The target is a DUF7793 domain-containing protein.

Target sequence: MMPETIYAAGGKNILRVSGGIIESVWTPGSFVDVDDARDAMKATERICQGQRMPMLSVMADVEISAAARYEFAKSSDVSAIAVLGSSAVDRVVAAATSRDTQYPHEFFTSRTDAVEWLKGLIDAPEIPGMADQEPAARTP

Starting minibinder: LPKGRRPTDAEVRALNRRLAKRFGLKPDADEFVRRFFEQMRELVDVIDDNGLHDLSEEEIAEAFRRLFGREL

Backbone model:
């Protein structure tokens, strides 16, 4: 496996893959606008090479526009996100960013806990992808 | 805002007024005031939907800045 580090969003976002997990690190204090989000998502697609993978997203002390949050909500390359931050404010920002996502998400202040959570999802049966519903598909 | 419980509408309106003042929003700037209240409603909904009722007013203001501050 080659060293696979991708820089995105003008260097504000650094992506790596380790142990089947995408690590996405945002520079603390940075502002993430819509073009930054789009670039990071393209970089994510490149690094995961068509696989849906769980992501550890490090987003401490990050400002993020509504337009960028909307773009992140469209992601189909990520099977789950653990957001690693350090403060209650980071938790609110993470919750707002994940509000409309279709994949499991959780906020952590412990890297170890975040990684354990993501690994638990890798080892489980398929993460529920979501068709809206299957209510009466087999009505007897 | 109250700790450990959902705020009432009156408490949210009072918070909105204090944060509008903190961010320098004039009460008679109709477009900006309307947008600000929409943004505050979204932020309070996120807080409530995630059970994050232990935030200080300073933390709520900073979260607002990080989510919406470039639009002010």
């Amino acid at each position: 496996m080659m060293p696979e580090t991708i820089y995105a969003a003008g260097g504000k976002n650094i992506l790596r893959v380790s142990g089947g997990i995408i690590e996405s690190v945002w520079t603390p204090g940075s502002f993430v606008d819509v073009d930054d989000a789009r670039d990071a998502m393209k970089a994510t697609e490149r690094i995961c090479q068509g696989q849906r993978m769980p992501m550890l997203s490090v987003m401490a002390d990050v400002e993020i526009s509504a337009a960028a949050r909307y773009e992140f909500a469209k992601s189909s390359d990520v099977s789950a996100i653990a957001v690693l931050g350090s403060s209650a404010v980071d938790r609110v920002v993470a919750a707002a960013t994940s509000r409309d996502t279709q994949y499991p998400h959780e906020f952590f202040t412990s890297r170890t806990d975040a990684v354990e959570w993501l690994k638990g999802l890798i080892d489980a049966p398929e993460i529920p992808g979501m068709a809206d519903q299957e209510p009466a598909a087999r009505t007897p | 805002l109250p700790k450990g419980r959902r705020p009432t509408d009156a408490e949210v309106r009072a918070l909105n007024r204090r944060l509008a003042k903190r961010f320098g929003l004039k009460p008679d700037a109709d477009e900006f005031v309307r947008r600000f209240f929409e943004q505050m409603r979204e932020l309070v909904d996120v807080i409530d939907d995630n059970g994050l009722h232990d935030l200080s007013e300073e933390e709520i203001a900073e979260a607002f800045r990080r989510l919406f501050g470039r639009e002010l």

All structures and binding outcomes here are computed predictions, not assay measurements.

## Step 1: Asp45

Binder Asp45 forms a salt bridge with target Arg99. What follows from mutating aspartate 45 to glutamate?

Prediction: Stability of the complex is about unchanged. Glutamate keeps the bridge, which apparently tolerates either length of acid. The starting design remains the reference, the best design so far.

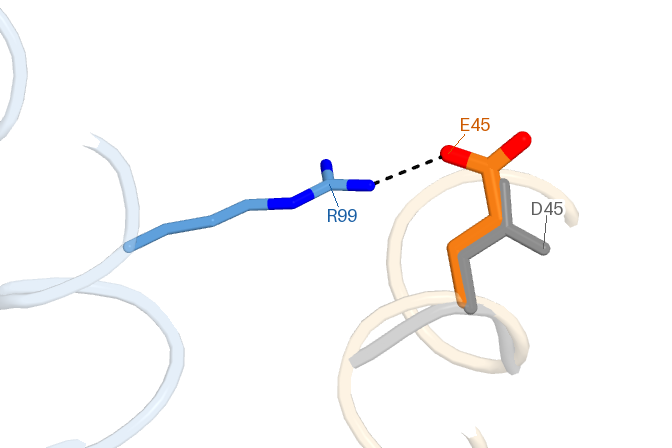
Aspartate 45 to glutamate by target Arg99, with the old side chain gray, the new one orange and target residues blue. Only one of the repeated predictions is pictured each time, with dashes for its possible hydrogen bonds; some don't hold up in repeat predictions, and the text doesn't count them.

## Step 2: Leu67

Leu67, in the binder's third helix, packs against target Arg69, Val93 and Ala96, and its backbone hydrogen-bonds to Arg69. What does leucine 67 to alanine do?

Prediction: The complex is greatly destabilized. Alanine retains only the hydrogen bond and the Val93 contact. Binder Phe68 now reaches target Arg69 and Ala96, but seemingly cannot replace leucine's nonpolar bulk.

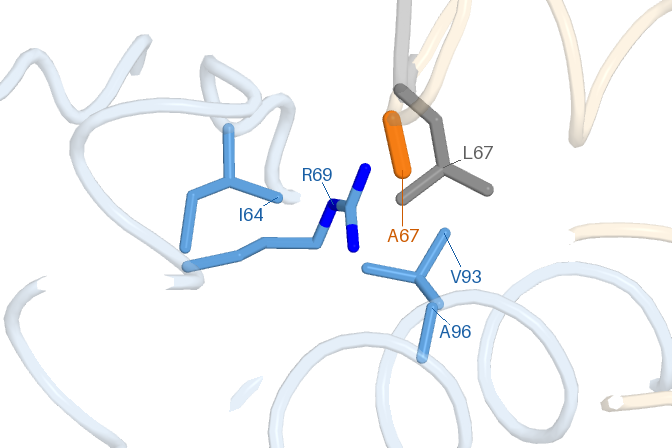
Leucine 67 to alanine, with target Ile64, Arg69, Val93 and Ala96.

## Step 3: Leu67

At the same site, against target Arg69, Val93 and Ala96, how does leucine 67 to isoleucine fare?

Prediction: It destabilizes the complex. Isoleucine touches all three and adds target Val92, but the backbone hydrogen bond disappears, and binder Leu52 and Leu55 leave Val92. Branching close to the backbone probably spoils the fit.

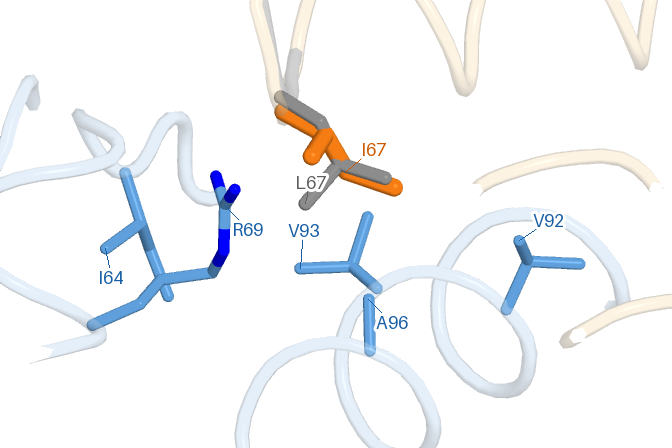
Leucine 67 to isoleucine, with target Ile64, Arg69, Val92, Val93 and Ala96.

## Step 4: Ile47

Ile47, in the binder's second helix, only grazes target Val92. What comes of isoleucine 47 to leucine?

Prediction: Stability hardly moves. Leucine rests against Val92 while binder Leu55 loses target Ala88, possibly an even trade.

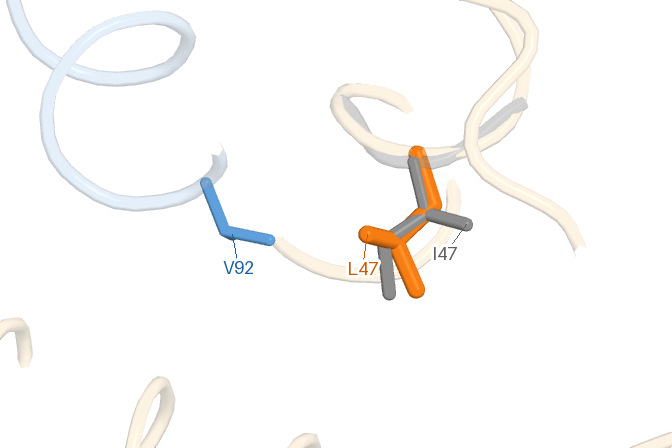
Isoleucine 47 to leucine, with target Val92.

## Step 5: Ile47

With the same faint contact to target Val92, what about isoleucine 47 to threonine?

Prediction: The complex is destabilized, although threonine packs against Val92. Since leucine is tolerated, the position likely suits a larger, wholly nonpolar side chain.

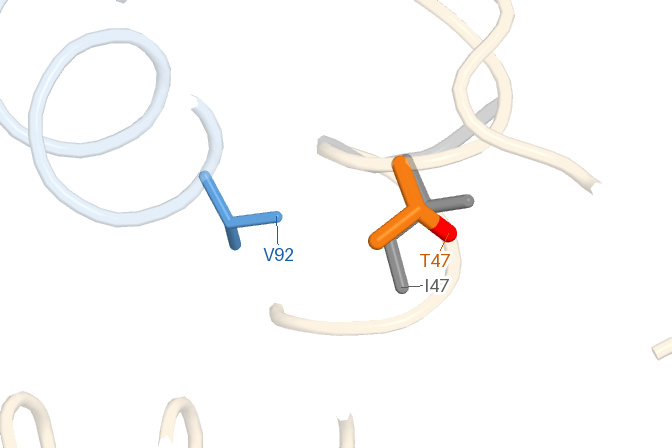
Isoleucine 47 to threonine, with target Val92.

## Step 6: Ala63

Ala63, in the binder's third helix, sits against target Val92. What is the effect of alanine 63 to methionine?

Prediction: There is little net change. Methionine also reaches target Ala88 and Val89, but binder Leu52 loses Val92, and Leu55 loses Ala88 and Val92. It seems to take over surface already covered.

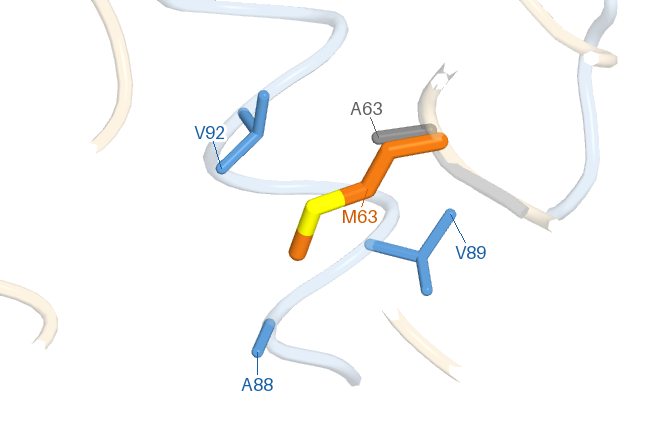
Alanine 63 to methionine, with target Ala88, Val89 and Val92.

## Step 7: Ala63

Again facing target Val92, how does alanine 63 to phenylalanine turn out?

Prediction: It severely destabilizes the complex, and no reliable binding arrangement emerges. A rigid ring may not fit where flexible methionine can.

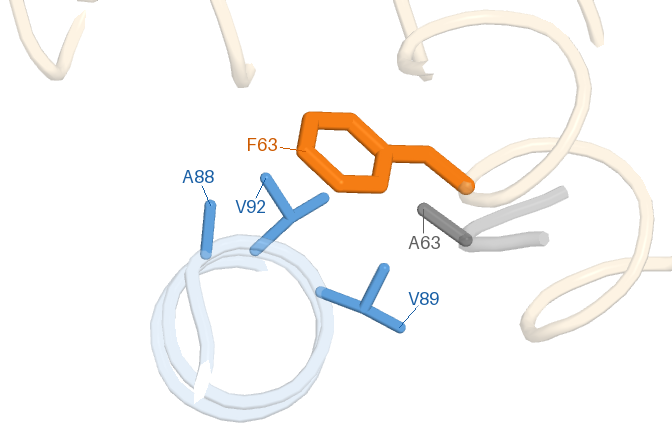
Alanine 63 to phenylalanine, with target Ala88, Val89 and Val92.

## Step 8: Leu55

Leu55, in a binder loop, lies against target Ala88 and Val92. What happens with leucine 55 to glutamate?

Prediction: The complex loses stability. Glutamate touches only Val92. Losing Ala88 is tolerated in steps 4 and 6, so the likelier cost is a charge beside nonpolar surface.

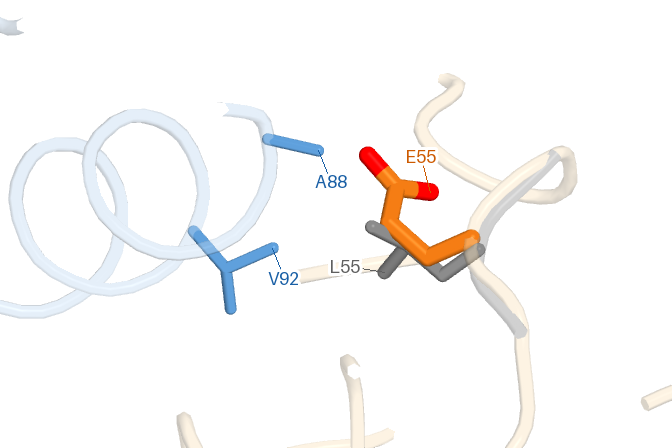
Leucine 55 to glutamate, with target Ala88 and Val92.

## Step 9: Leu67

Binder Leu67 touches the positively charged target Arg69 as well as Val93 and Ala96. What results from leucine 67 to glutamate?

Prediction: Strong destabilization. Glutamate forms a salt bridge with Arg69, but the packing and backbone hydrogen bond vanish, as does binder Arg66's backbone bond to target Ile64. An ion pair appears to be a poor substitute for nonpolar fit here.

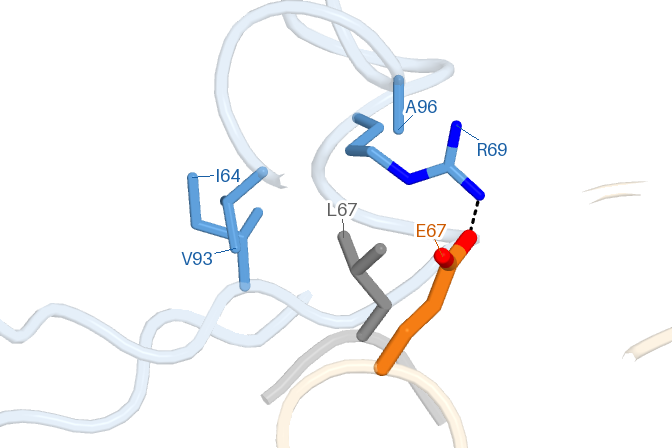
Leucine 67 to glutamate, with target Ile64, Arg69, Val93 and Ala96.

## Step 10: Leu52

The binder's loop residue Leu52 packs against target Arg91 and Val92. How does the complex respond to leucine 52 to methionine?

Prediction: The mutation stabilizes it, and this design becomes the reference. Methionine keeps both contacts and adds target Ala88. Binder Asn50 gains a backbone hydrogen bond to Arg91, while Leu55 releases Ala88 and Val92. The longer, flexible side chain may seat the loop better.

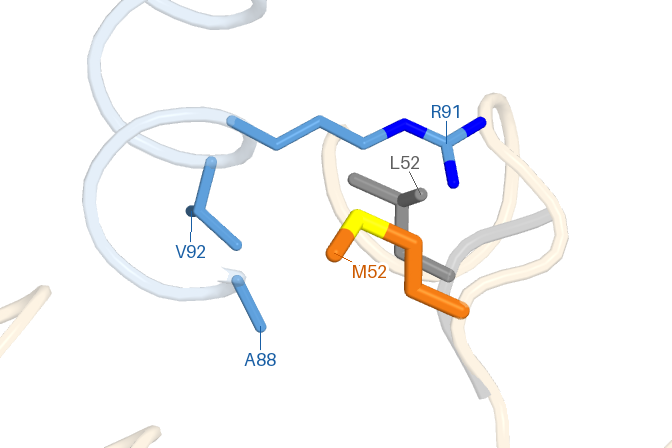
Leucine 52 to methionine, with target Ala88, Arg91 and Val92.

## Step 11: Arg70

Binder Arg70 lies against target Phe31 and Glu63, forming a salt bridge with the latter. What does arginine 70 to isoleucine bring?

Prediction: A destabilized complex. Isoleucine makes no lasting target contact, presumably lacking both the reach and the charge.

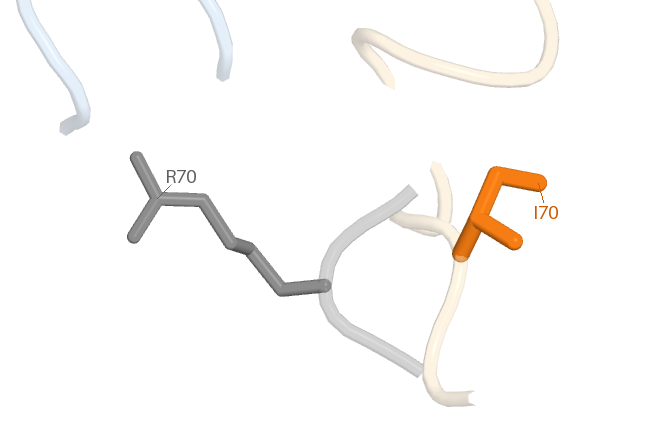
Arginine 70 to isoleucine, with the old binder laid onto the new pose and no target residue close enough to draw.

## Step 12: Glu71

Glu71, near the binder's C-terminus, just brushes target Ala66. Does glutamate 71 to leucine matter?

Prediction: Stability stays about level. Leucine has no persistent target contact, suggesting a peripheral position. Binder Asn50's hydrogen bond to target Arg91 also goes, at no evident cost.

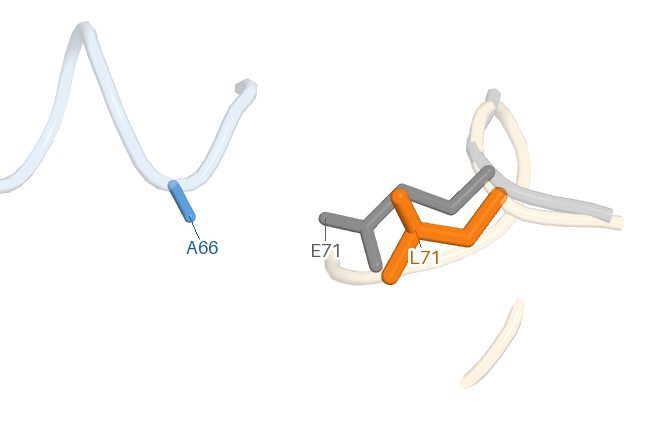
Glutamate 71 to leucine, with target Ala66.

## Step 13: Arg65

Binder Arg65 forms a salt bridge with target Glu63 in the starting design, but scarcely meets it in the reference. What follows from arginine 65 to leucine?

Prediction: The complex is stabilized, making this the new reference, with Met52 and Leu65. Leucine's contact with Glu63 is equally marginal, so the contacts do not explain the gain. Leucine may support the binder's third helix.

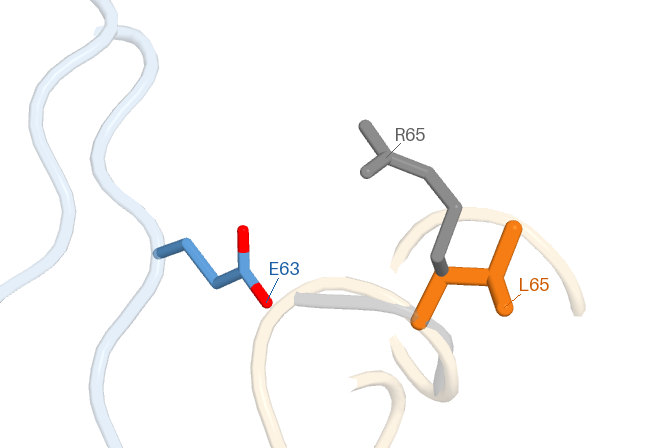
Arginine 65 to leucine, with target Glu63.

## Step 14: Glu71

Binder Glu71 still skims target Ala66. With Leu65 present, what does glutamate 71 to leucine do?

Prediction: Again, stability is essentially unchanged. Leucine finds no steady partner on the target, and the reference keeps its glutamate.

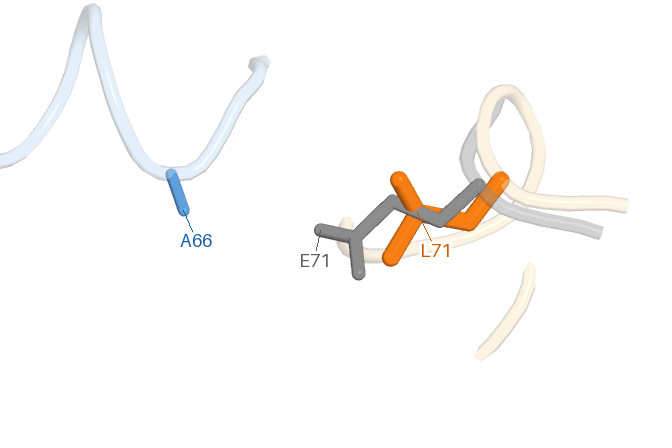
Glutamate 71 to leucine, with target Ala66.

## Step 15: Asn16

Asn16, in the binder's first helix, has no lasting contact with the target. What comes of asparagine 16 to glutamine?

Prediction: The complex is sharply destabilized. Glutamine stays off the target too, yet binder Glu42 loses its salt bridge to target Arg69 and binder Met52 loses target Ala88, while binder Leu55 regains target Val92. The longer side chain may shift the binder's helices.

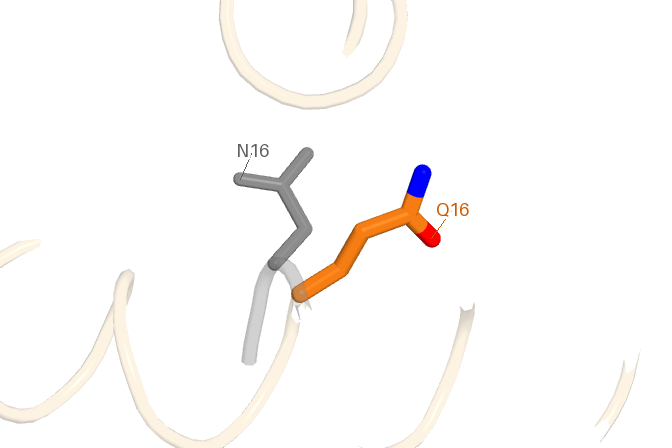
Asparagine 16 to glutamine, with no target residue close enough to draw.

## Step 16: Glu38

Glu38, in the binder's second helix, makes no steady target contact. How does glutamate 38 to proline fare?

Prediction: It leaves stability much as it is. Proline also stays clear of the target, and binder Asp49 gains a salt bridge to target Arg99. Proline often disrupts helices, but this position seems to accommodate it.

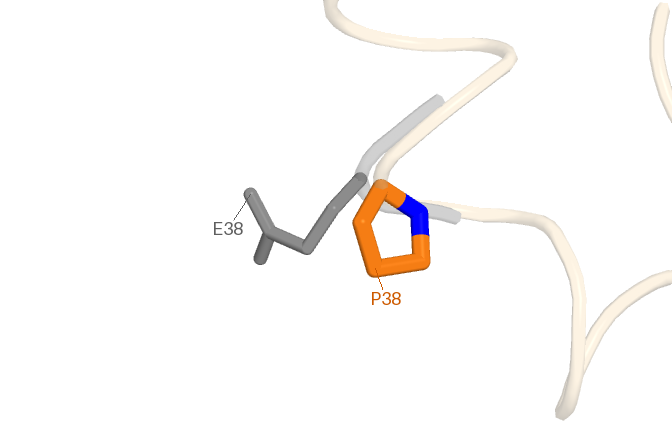
Glutamate 38 to proline, with no target residue close enough to draw.

## Step 17: Val44

Val44, also in the binder's second helix, has no regular partner on the target. What is the effect of valine 44 to isoleucine?

Prediction: It destabilizes the complex. Isoleucine stays off the target, but binder Ile47 loses target Val92 and binder Met52 loses target Ala88. Binder Asp49 and Leu55 gain target Arg99 and Val92, respectively. The extra bulk perhaps disturbs the binder's internal packing.

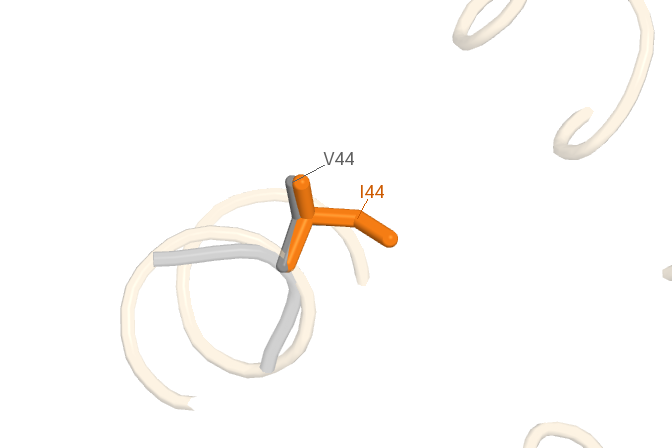
Valine 44 to isoleucine, with no target residue close enough to draw.

## What the predictions favor

The best design comes from step 13 and carries leucine 52 to methionine and arginine 65 to leucine. It is predicted to form a far more stable complex than the starting design, with a confidently modelled interface.

Final minibinder: LPKGRRPTDAEVRALNRRLAKRFGLKPDADEFVRRFFEQMRELVDVIDDNGMHDLSEEEIAEAFLRLFGREL

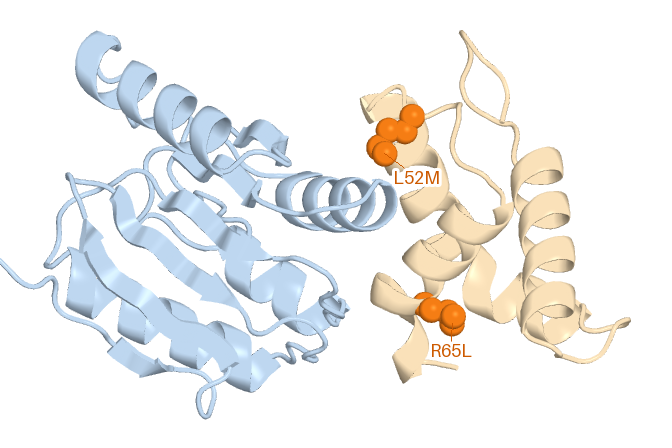
The final complex, with the target pale blue, the binder pale orange and side chains that differ from the start as orange spheres.

The predictions favor well-fitted nonpolar side chains along the target helix from Ala88 to Ala96. On the binder, that means leucine at 67, methionine at 52, isoleucine or leucine at 47, and alanine or flexible methionine at 63. Binder Val46, never varied, covers target Ala95, Ala96 and Arg99.

Charged residues border this patch. Binder Arg70 pairs with target Glu63 and appears worth keeping, whereas leucine is preferred at 65. Binder Arg66 bridges to target Asp61 and Asp90, and binder Glu42 to target Arg69, though neither is tested by mutation.

The predictions argue against shrinking, beta-branching or charging binder position 67, and against phenylalanine at 63, threonine at 47 or glutamate at 55. They also favor keeping binder Asn16 and Val44, where even one extra carbon away from the target is predicted to destabilize the complex.